# Exploring a minibinder's interface with a TCP domain-containing protein

The starting design is a 70-residue minibinder that lays two helices and their connecting loop against its target, a TCP domain-containing protein. All structures and binding effects described here come from computation rather than measurement.

Target sequence, possibly a single domain: MDSQASKHLDWCLKKAEKEIEELKKQKKKARHRGLLKIEPNRKLAVGHLEKARHNLEVFRLLRKNNSSDWSITAGFYTLYHCFLAIAVKHGYESRNQTCTIALMETLQEQGKISIDREIIEFMKYEEDEKNHEDSLIELREDYTYGVDLEVKDEDQLDKIEKLCVEFIDVVKGIVYEGG

Starting binder sequence: GLTPLERGFRRITREYEVAMRALRAELRAEARELGDPEGEDIDSRPIAELETRYLDKAADEVLRQQALQQ

The two are predicted to dock like this:
Amino acid sequence: MDSQASKHLDWCLKKAEKEIEELKKQKKKARHRGLLKIEPNRKLAVGHLEKARHNLEVFRLLRKNNSSDWSITAGFYTLYHCFLAIAVKHGYESRNQTCTIALMETLQEQGKISIDREIIEFMKYEEDEKNHEDSLIELREDYTYGVDLEVKDEDQLDKIEKLCVEFIDVVKGIVYEGG
Amino acid sequence: GLTPLERGFRRITREYEVAMRALRAELRAEARELGDPEGEDIDSRPIAELETRYLDKAADEVLRQQALQQ
Repeated sequence: MDSQASKHLDWCLKKAEKEIEELKKQKKKARHRGLLKIEPNRKLAVGHLEKARHNLEVFRLLRKNNSSDWSITAGFYTLYHCFLAIAVKHGYESRNQTCTIALMETLQEQGKISIDREIIEFMKYEEDEKNHEDSLIELREDYTYGVDLEVKDEDQLDKIEKLCVEFIDVVKGIVYEGG
Repeated sequence: GLTPLERGFRRITREYEVAMRALRAELRAEARELGDPEGEDIDSRPIAELETRYLDKAADEVLRQQALQQ
């Protein structure tokens, strides 16, 4: 049975293959904006996990210093690198954030991984907000002289930090398990 | 008035917003050239790299201001 996530994943794979084939015909360097199947790569997965750990340290530093917007961004990229670690462990290279999320949903539907639904929903919300916000950046009053115009309460930041810490532990199990 | 750290965060945020707008415009144009007429399906790797760079700049600003307090 094909789900919305599974159909999106298939489109991502077909798009990458098509783009690489077209560039090859033009004798240009291979590039793509989707997902490619690769050999599962534990070393690359460990590298992504290390980037996730770095971003969690950055999250904590920025949070302690009242930069909630940059803290949210650090939280997003902590979890995103966790997704990329899972992806390369399962043999996927991603160059597209919505494709990465669709991959995570598909792997979960297949029973190959178990991701807290709150993490997937947070990542979908933040990815969507980043695309919408970028389109409206010129129109937002965020260009005023306020230091941090978006107020995030401590409960939200507590939740994000907890998700990051817990998910890094889960991903360590996935990456180091079965080698 | 704003503290030095607050001014640093505002400067970094403004620079980031200008750079990200320019980068996304370039990536949307590239997507259109590759057959996505809406320009919505962009390459996310340069975006992640730019965001990571500015995250690190924000963290460095905290460390820089802490050093100046010593």

The binder's first helix meets target Trp70 through Thr13 and Tyr16, and its far end reaches target Arg31 and Arg33. In the loop, binder Asp41 pairs with target Lys15. The second helix begins beside target Arg95 and runs past target Tyr77, Val58 and Leu61.

## Along the two helices

Problem: Binder Glu17, in the first helix, has no stable contact with the target. What does E17V do?

Solution: The substitution is predicted to boost binding, and this candidate becomes the running best. Val17 rests against target Ile137, Arg140 and Glu141, while binder Arg10 gains a hydrogen bond to the backbone of target Tyr143 and a salt bridge to target Asp148. The benefit probably comes from added packing, from removing a negative charge near target Glu141, or both.

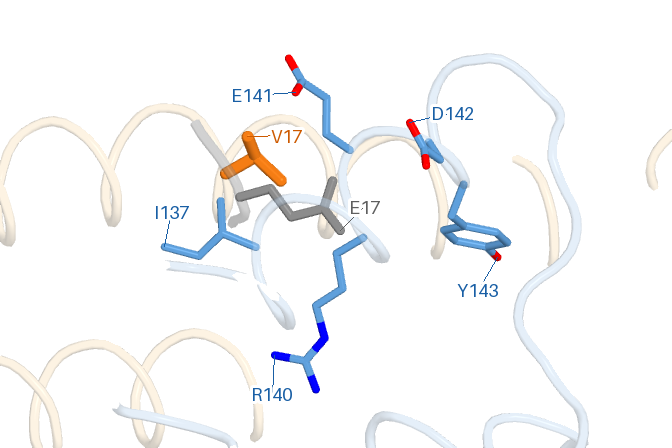
Substitution E17V, with the old side chain in gray, the new one in orange, and target residues including Ile137, Arg140 and Glu141 in blue. Only one of the repeated predictions is pictured each time, with dashes for its possible hydrogen bonds; some don't hold up in repeat predictions, and the text doesn't count them.

Problem: Binder Val62, in the second helix, touches target Leu61 and Asn65. How does V62I fare?

Solution: It scores about level with the running best and is not kept. Ile62 retains those neighbors and adds target Leu62, but valine apparently covers this patch well enough.

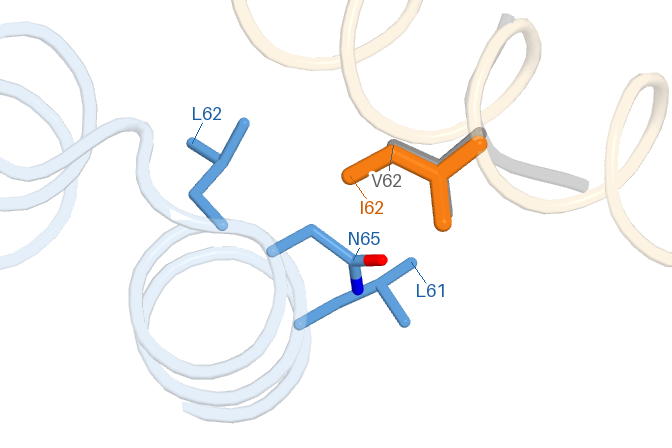
V62I beside target Leu61, Leu62 and Asn65.

Problem: Binder Thr52, midway along the second helix, only grazes target Asn55. What follows from T52N?

Solution: This candidate is superior by the score and becomes the running best, carrying E17V with it. Asn52 hydrogen-bonds to target Asn55 and His81 and lies against target Lys51. Its polar atoms extend farther than threonine's hydroxyl, which likely brings these partners within reach.

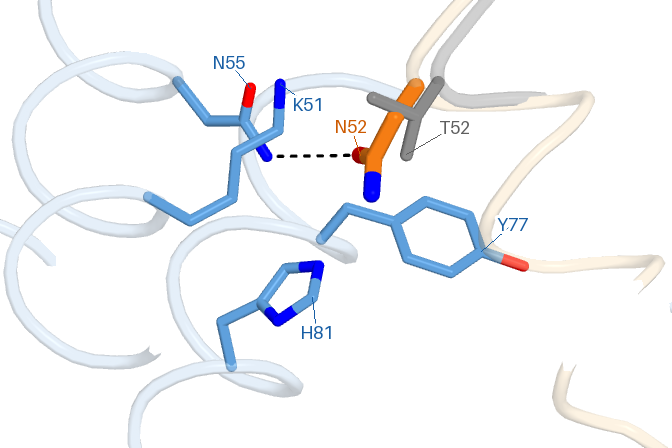
T52N among target Lys51, Asn55, Tyr77 and His81.

Problem: Binder Leu34, at the end of the first helix, sits against target Glu19, Leu23 and Arg33. What is the effect of L34F?

Solution: Predicted binding hardly changes, so leucine stays. Phe34 meets the same residues, suggesting that the ring finds little extra surface to cover.

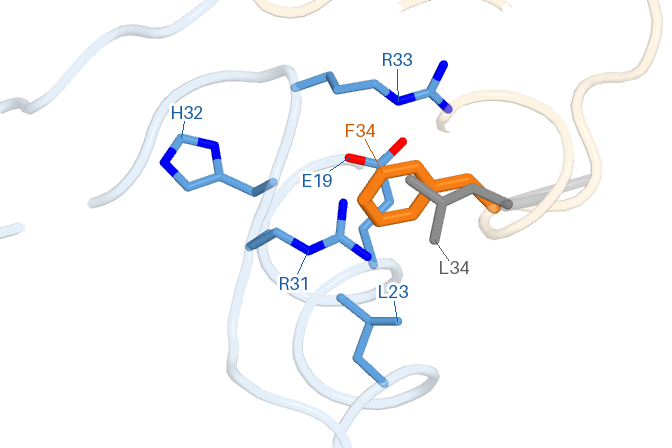
L34F near target Glu19, Leu23 and Arg33.

Problem: Binder Asn52 touches target Lys51 and hydrogen-bonds to target Asn55 and His81. What happens when N52D introduces a charge?

Solution: The candidate ties with the running best, which keeps asparagine. Asp52 preserves the hydrogen bonds and leans on target His81 instead of Lys51. The shared length and hydrogen-bonding ability of these side chains seem to matter more than charge.

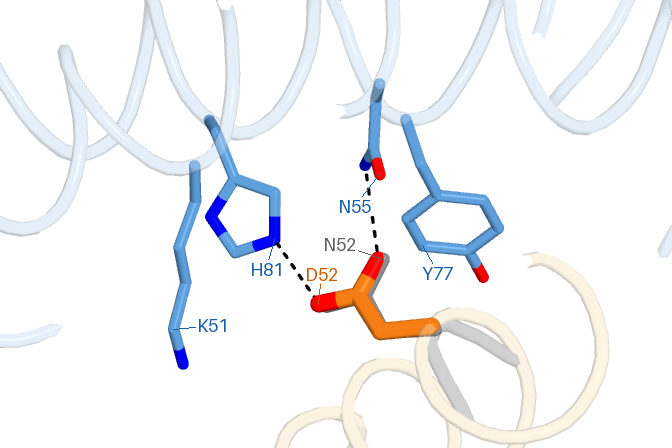
N52D with target Lys51, Asn55, Tyr77 and His81.

## Around target Asp134, Ile137 and Trp70

Problem: Binder Arg24, in the first helix, forms a salt bridge with target Asp134. How does the charge reversal R24E turn out?

Solution: It is predicted to be harmless, though it is not adopted. Glu24 merely brushes target Ile137. Elsewhere, binder Glu51 gains a salt bridge to target Arg140, and binder Arg10 loses its bridge to target Asp148. The original pairing appears dispensable.

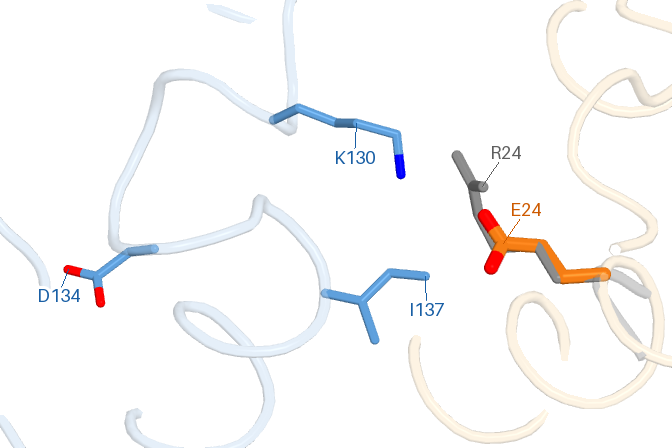
R24E near target Lys130, Asp134 and Ile137.

Problem: Binder Arg28, one turn along, also pairs with target Asp134. What does R28Q bring?

Solution: The candidate is equivalent by the score, and arginine remains. Gln28 makes no lasting contact with the target. Salt bridges exposed to water often contribute little, which may be the case here.

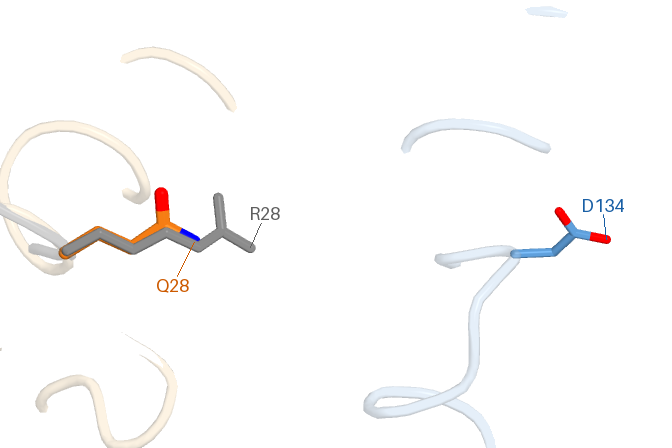
R28Q and target Asp134.

Problem: Binder Tyr54, in the second helix, lies against target Trp70. How does Y54H compare?

Solution: It is predicted to leave binding about the same, so tyrosine is retained. His54 still touches target Trp70, and binder Leu55 regains contact with that tryptophan. A smaller aromatic ring seems sufficient.

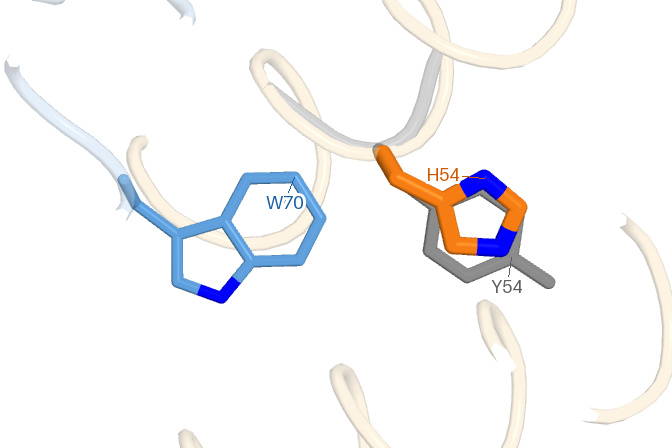
Y54H beside target Trp70.

Problem: Binder Met20, in the first helix, contacts target Ile137. What comes of the branched replacement M20I?

Solution: The result is neutral by the score, and methionine stays. Ile20 touches the same residue, so either hydrophobic shape can probably serve.

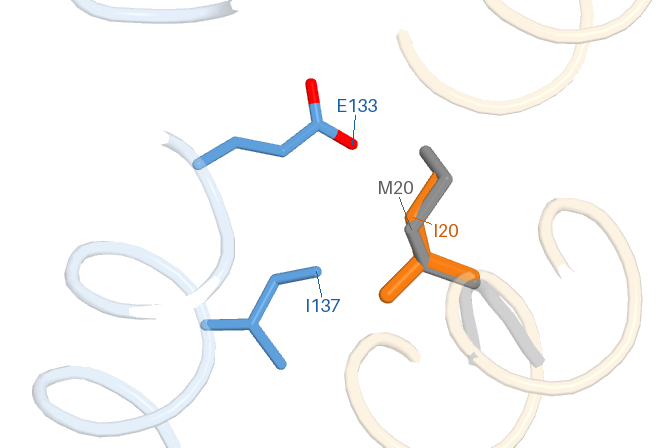
M20I with target Glu133 and Ile137.

## The second helix and the loop before it

Problem: Binder Ala48, early in the second helix, sits against target Tyr77. What does the added bulk of A48I do?

Solution: This candidate scores on a par with the running best and is set aside. Ile48 reaches target Tyr80 as well as Tyr77, but binder Ser44 and Arg45 lose packing against target Asn96 and Glu93, respectively. The gains and losses may cancel.

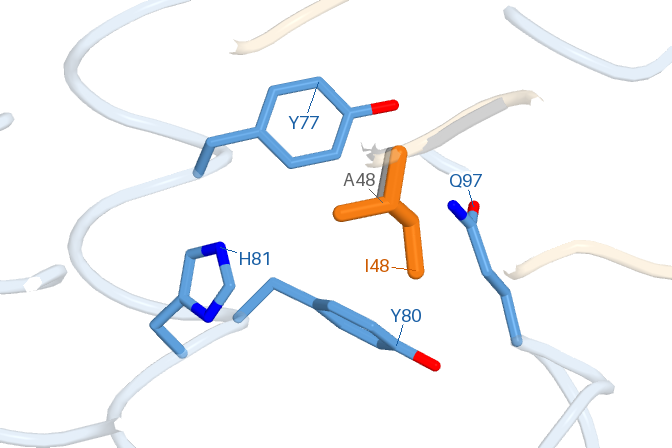
A48I among target Tyr77, Tyr80, His81 and Gln97.

Problem: Binder Leu63, late in the second helix, touches target Leu61. What is the result of L63I?

Solution: No clear change in binding is predicted, and leucine remains. Ile63 keeps the contact, plausibly because the two isomers offer similar nonpolar surface.

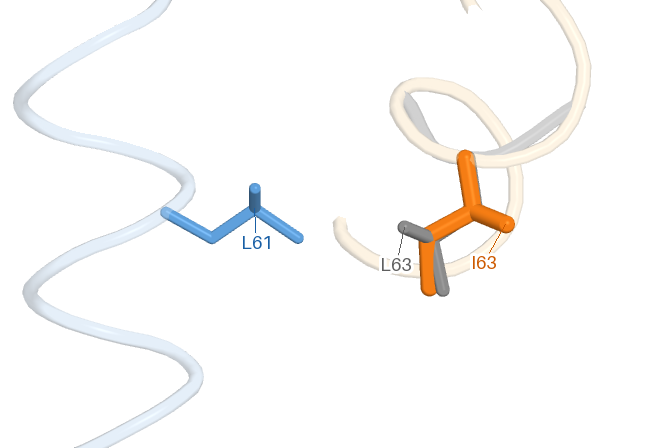
L63I next to target Leu61.

Problem: Binder Ile42, in the loop, makes only glancing contact with target Arg33 and Arg95. How does I42Y fare?

Solution: It roughly matches the running best by the score and is not carried forward. Tyr42 engages those arginines just as lightly, suggesting that this position is poorly placed to use a larger side chain.

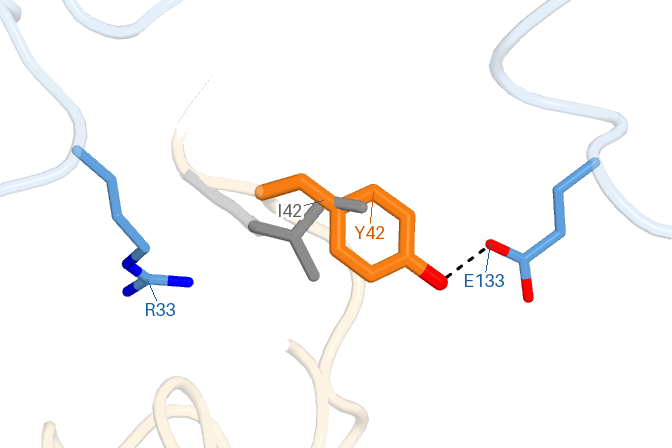
I42Y with target Arg33 and Glu133.

Problem: Binder Ser44, at the start of the second helix, shares a backbone-to-backbone hydrogen bond with target Arg95, and its hydroxyl bonds to the backbone of target Arg95 and Asn96. What happens with S44D?

Solution: The substitution is predicted to be neither helpful nor harmful, so serine stays. Asp44 keeps the bond between backbones, touches target Asn96 and Gln97, and hydrogen-bonds to the latter's backbone. This target loop seems to accept either small polar side chain.

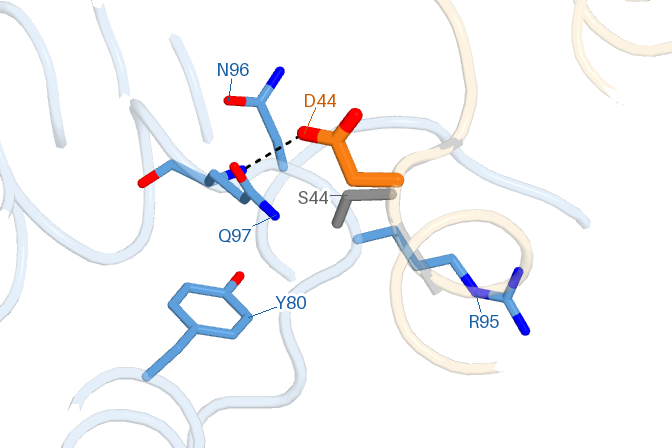
S44D beside target Arg95, Asn96 and Gln97.

## Near the target's charged side chains

Problem: Binder Val17 nestles against target Ile137, Arg140 and Glu141. What does the long, positive side chain of V17R do?

Solution: It scores about even with the running best, which retains valine. Arg17 touches target Ile137, Tyr143 and Val147 and hydrogen-bonds to the Tyr143 backbone. Meanwhile, binder Arg10 loses its hold on target Tyr143 and Asp148, so one arginine may simply take over from another. Unlike the original glutamate, valine and arginine both reach target Ile137 and carry no negative charge.

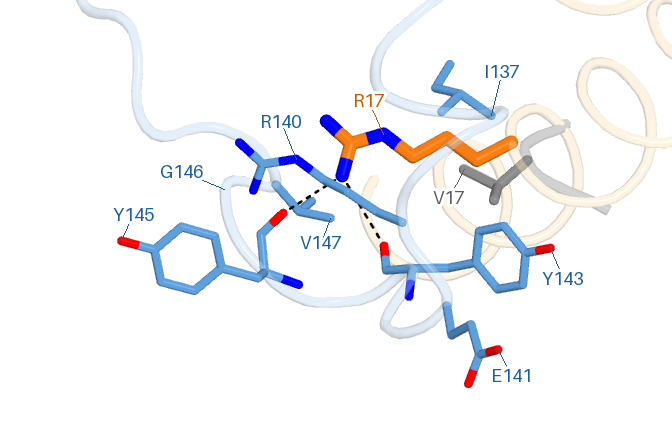
V17R among target Ile137, Arg140, Glu141, Tyr143 and Val147.

Problem: Binder Asp41, in the loop, forms a salt bridge with target Lys15 and a backbone hydrogen bond to target Arg33. How does D41E compare?

Solution: Binding is predicted to hold steady, and aspartate is kept. Glu41 preserves the backbone bond and touches target Lys15 without the salt bridge. A new hydrogen bond to target Asn96 perhaps compensates.

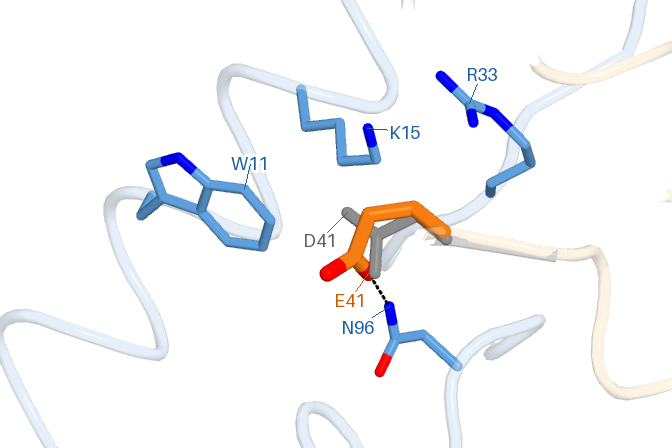
D41E with target Trp11, Lys15, Arg33 and Asn96.

Problem: Binder Glu51, in the second helix, rests on target Tyr77 and pairs with target Lys130. What follows from E51S?

Solution: The candidate is comparable by the score, so glutamate remains. Ser51 gives up the salt bridge but hydrogen-bonds to target Tyr77. Binder Ala48 and Leu55 gain contacts with the target's aromatic rings, while the first helix loses contacts with target Thr144 and Asp148, in what may be an even trade.

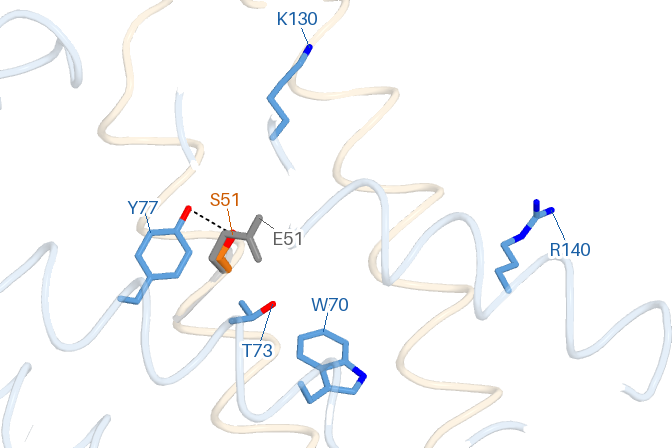
E51S near target Trp70, Tyr77 and Lys130.

Problem: Binder Leu27, in the first helix, has no persistent partner on the target. What is the effect of L27R?

Solution: Predicted binding is essentially unchanged, and leucine stays. Arg27 finds no regular partner either, which likely explains the indifference despite some shifted contacts around the binder's loop.

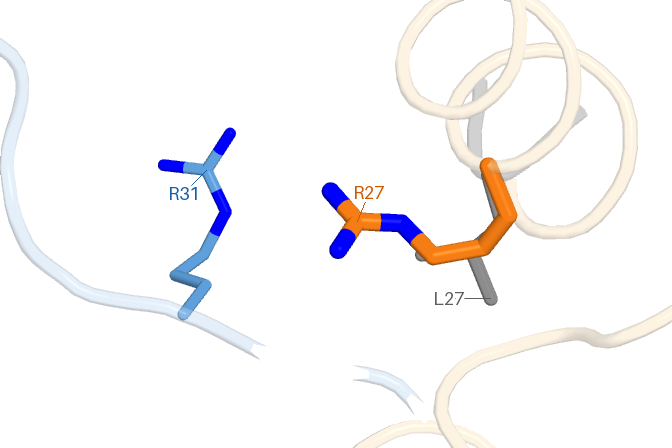
L27R and target Arg31.

## The whole interface

The best design overall combines E17V and T52N, and it scores far above the starting design, with a confidently predicted interface.

Final binder sequence: GLTPLERGFRRITREYVVAMRALRAELRAEARELGDPEGEDIDSRPIAELENRYLDKAADEVLRQQALQQ

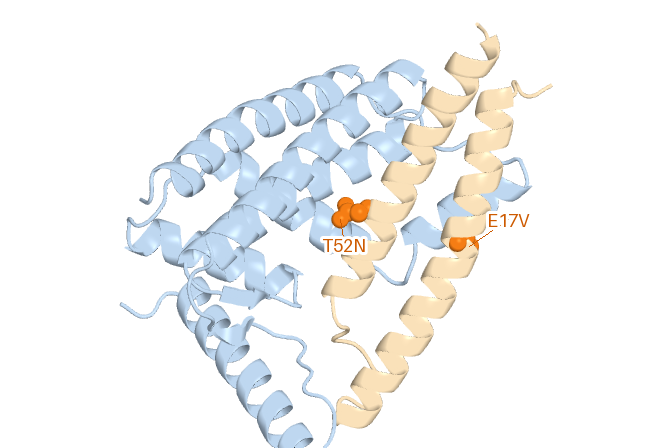
The final complex, with the target in pale blue, the binder in pale orange, and the E17V and T52N side chains as orange spheres.

The predictions favor giving underused positions a side chain suited to the nearby target surface. At binder position 17, that means one that reaches target Ile137, as valine and arginine do, rather than glutamate. At binder position 52, it means asparagine or aspartate rather than threonine, to hydrogen-bond with target Asn55 and His81.

Around these positions, the modelled interface rests on aromatic binder residues 16 and 54 against target Trp70, and on nonpolar binder residues 9, 55, 59, 62 and 63 across target Val58, Leu61 and Leu62. Polar binder residues 41 and 44 add backbone hydrogen bonds to the target's loops. Several of these positions are never varied, so their importance is inferred from contacts alone.

The predictions give no reason to enlarge binder residues 34, 42, 48 or 62, and they tolerate the individual loss of salt bridges from binder residues 24, 28, 41 or 51. They argue against pursuing bulk or charge for its own sake, since a new contact often arrives with the loss of another.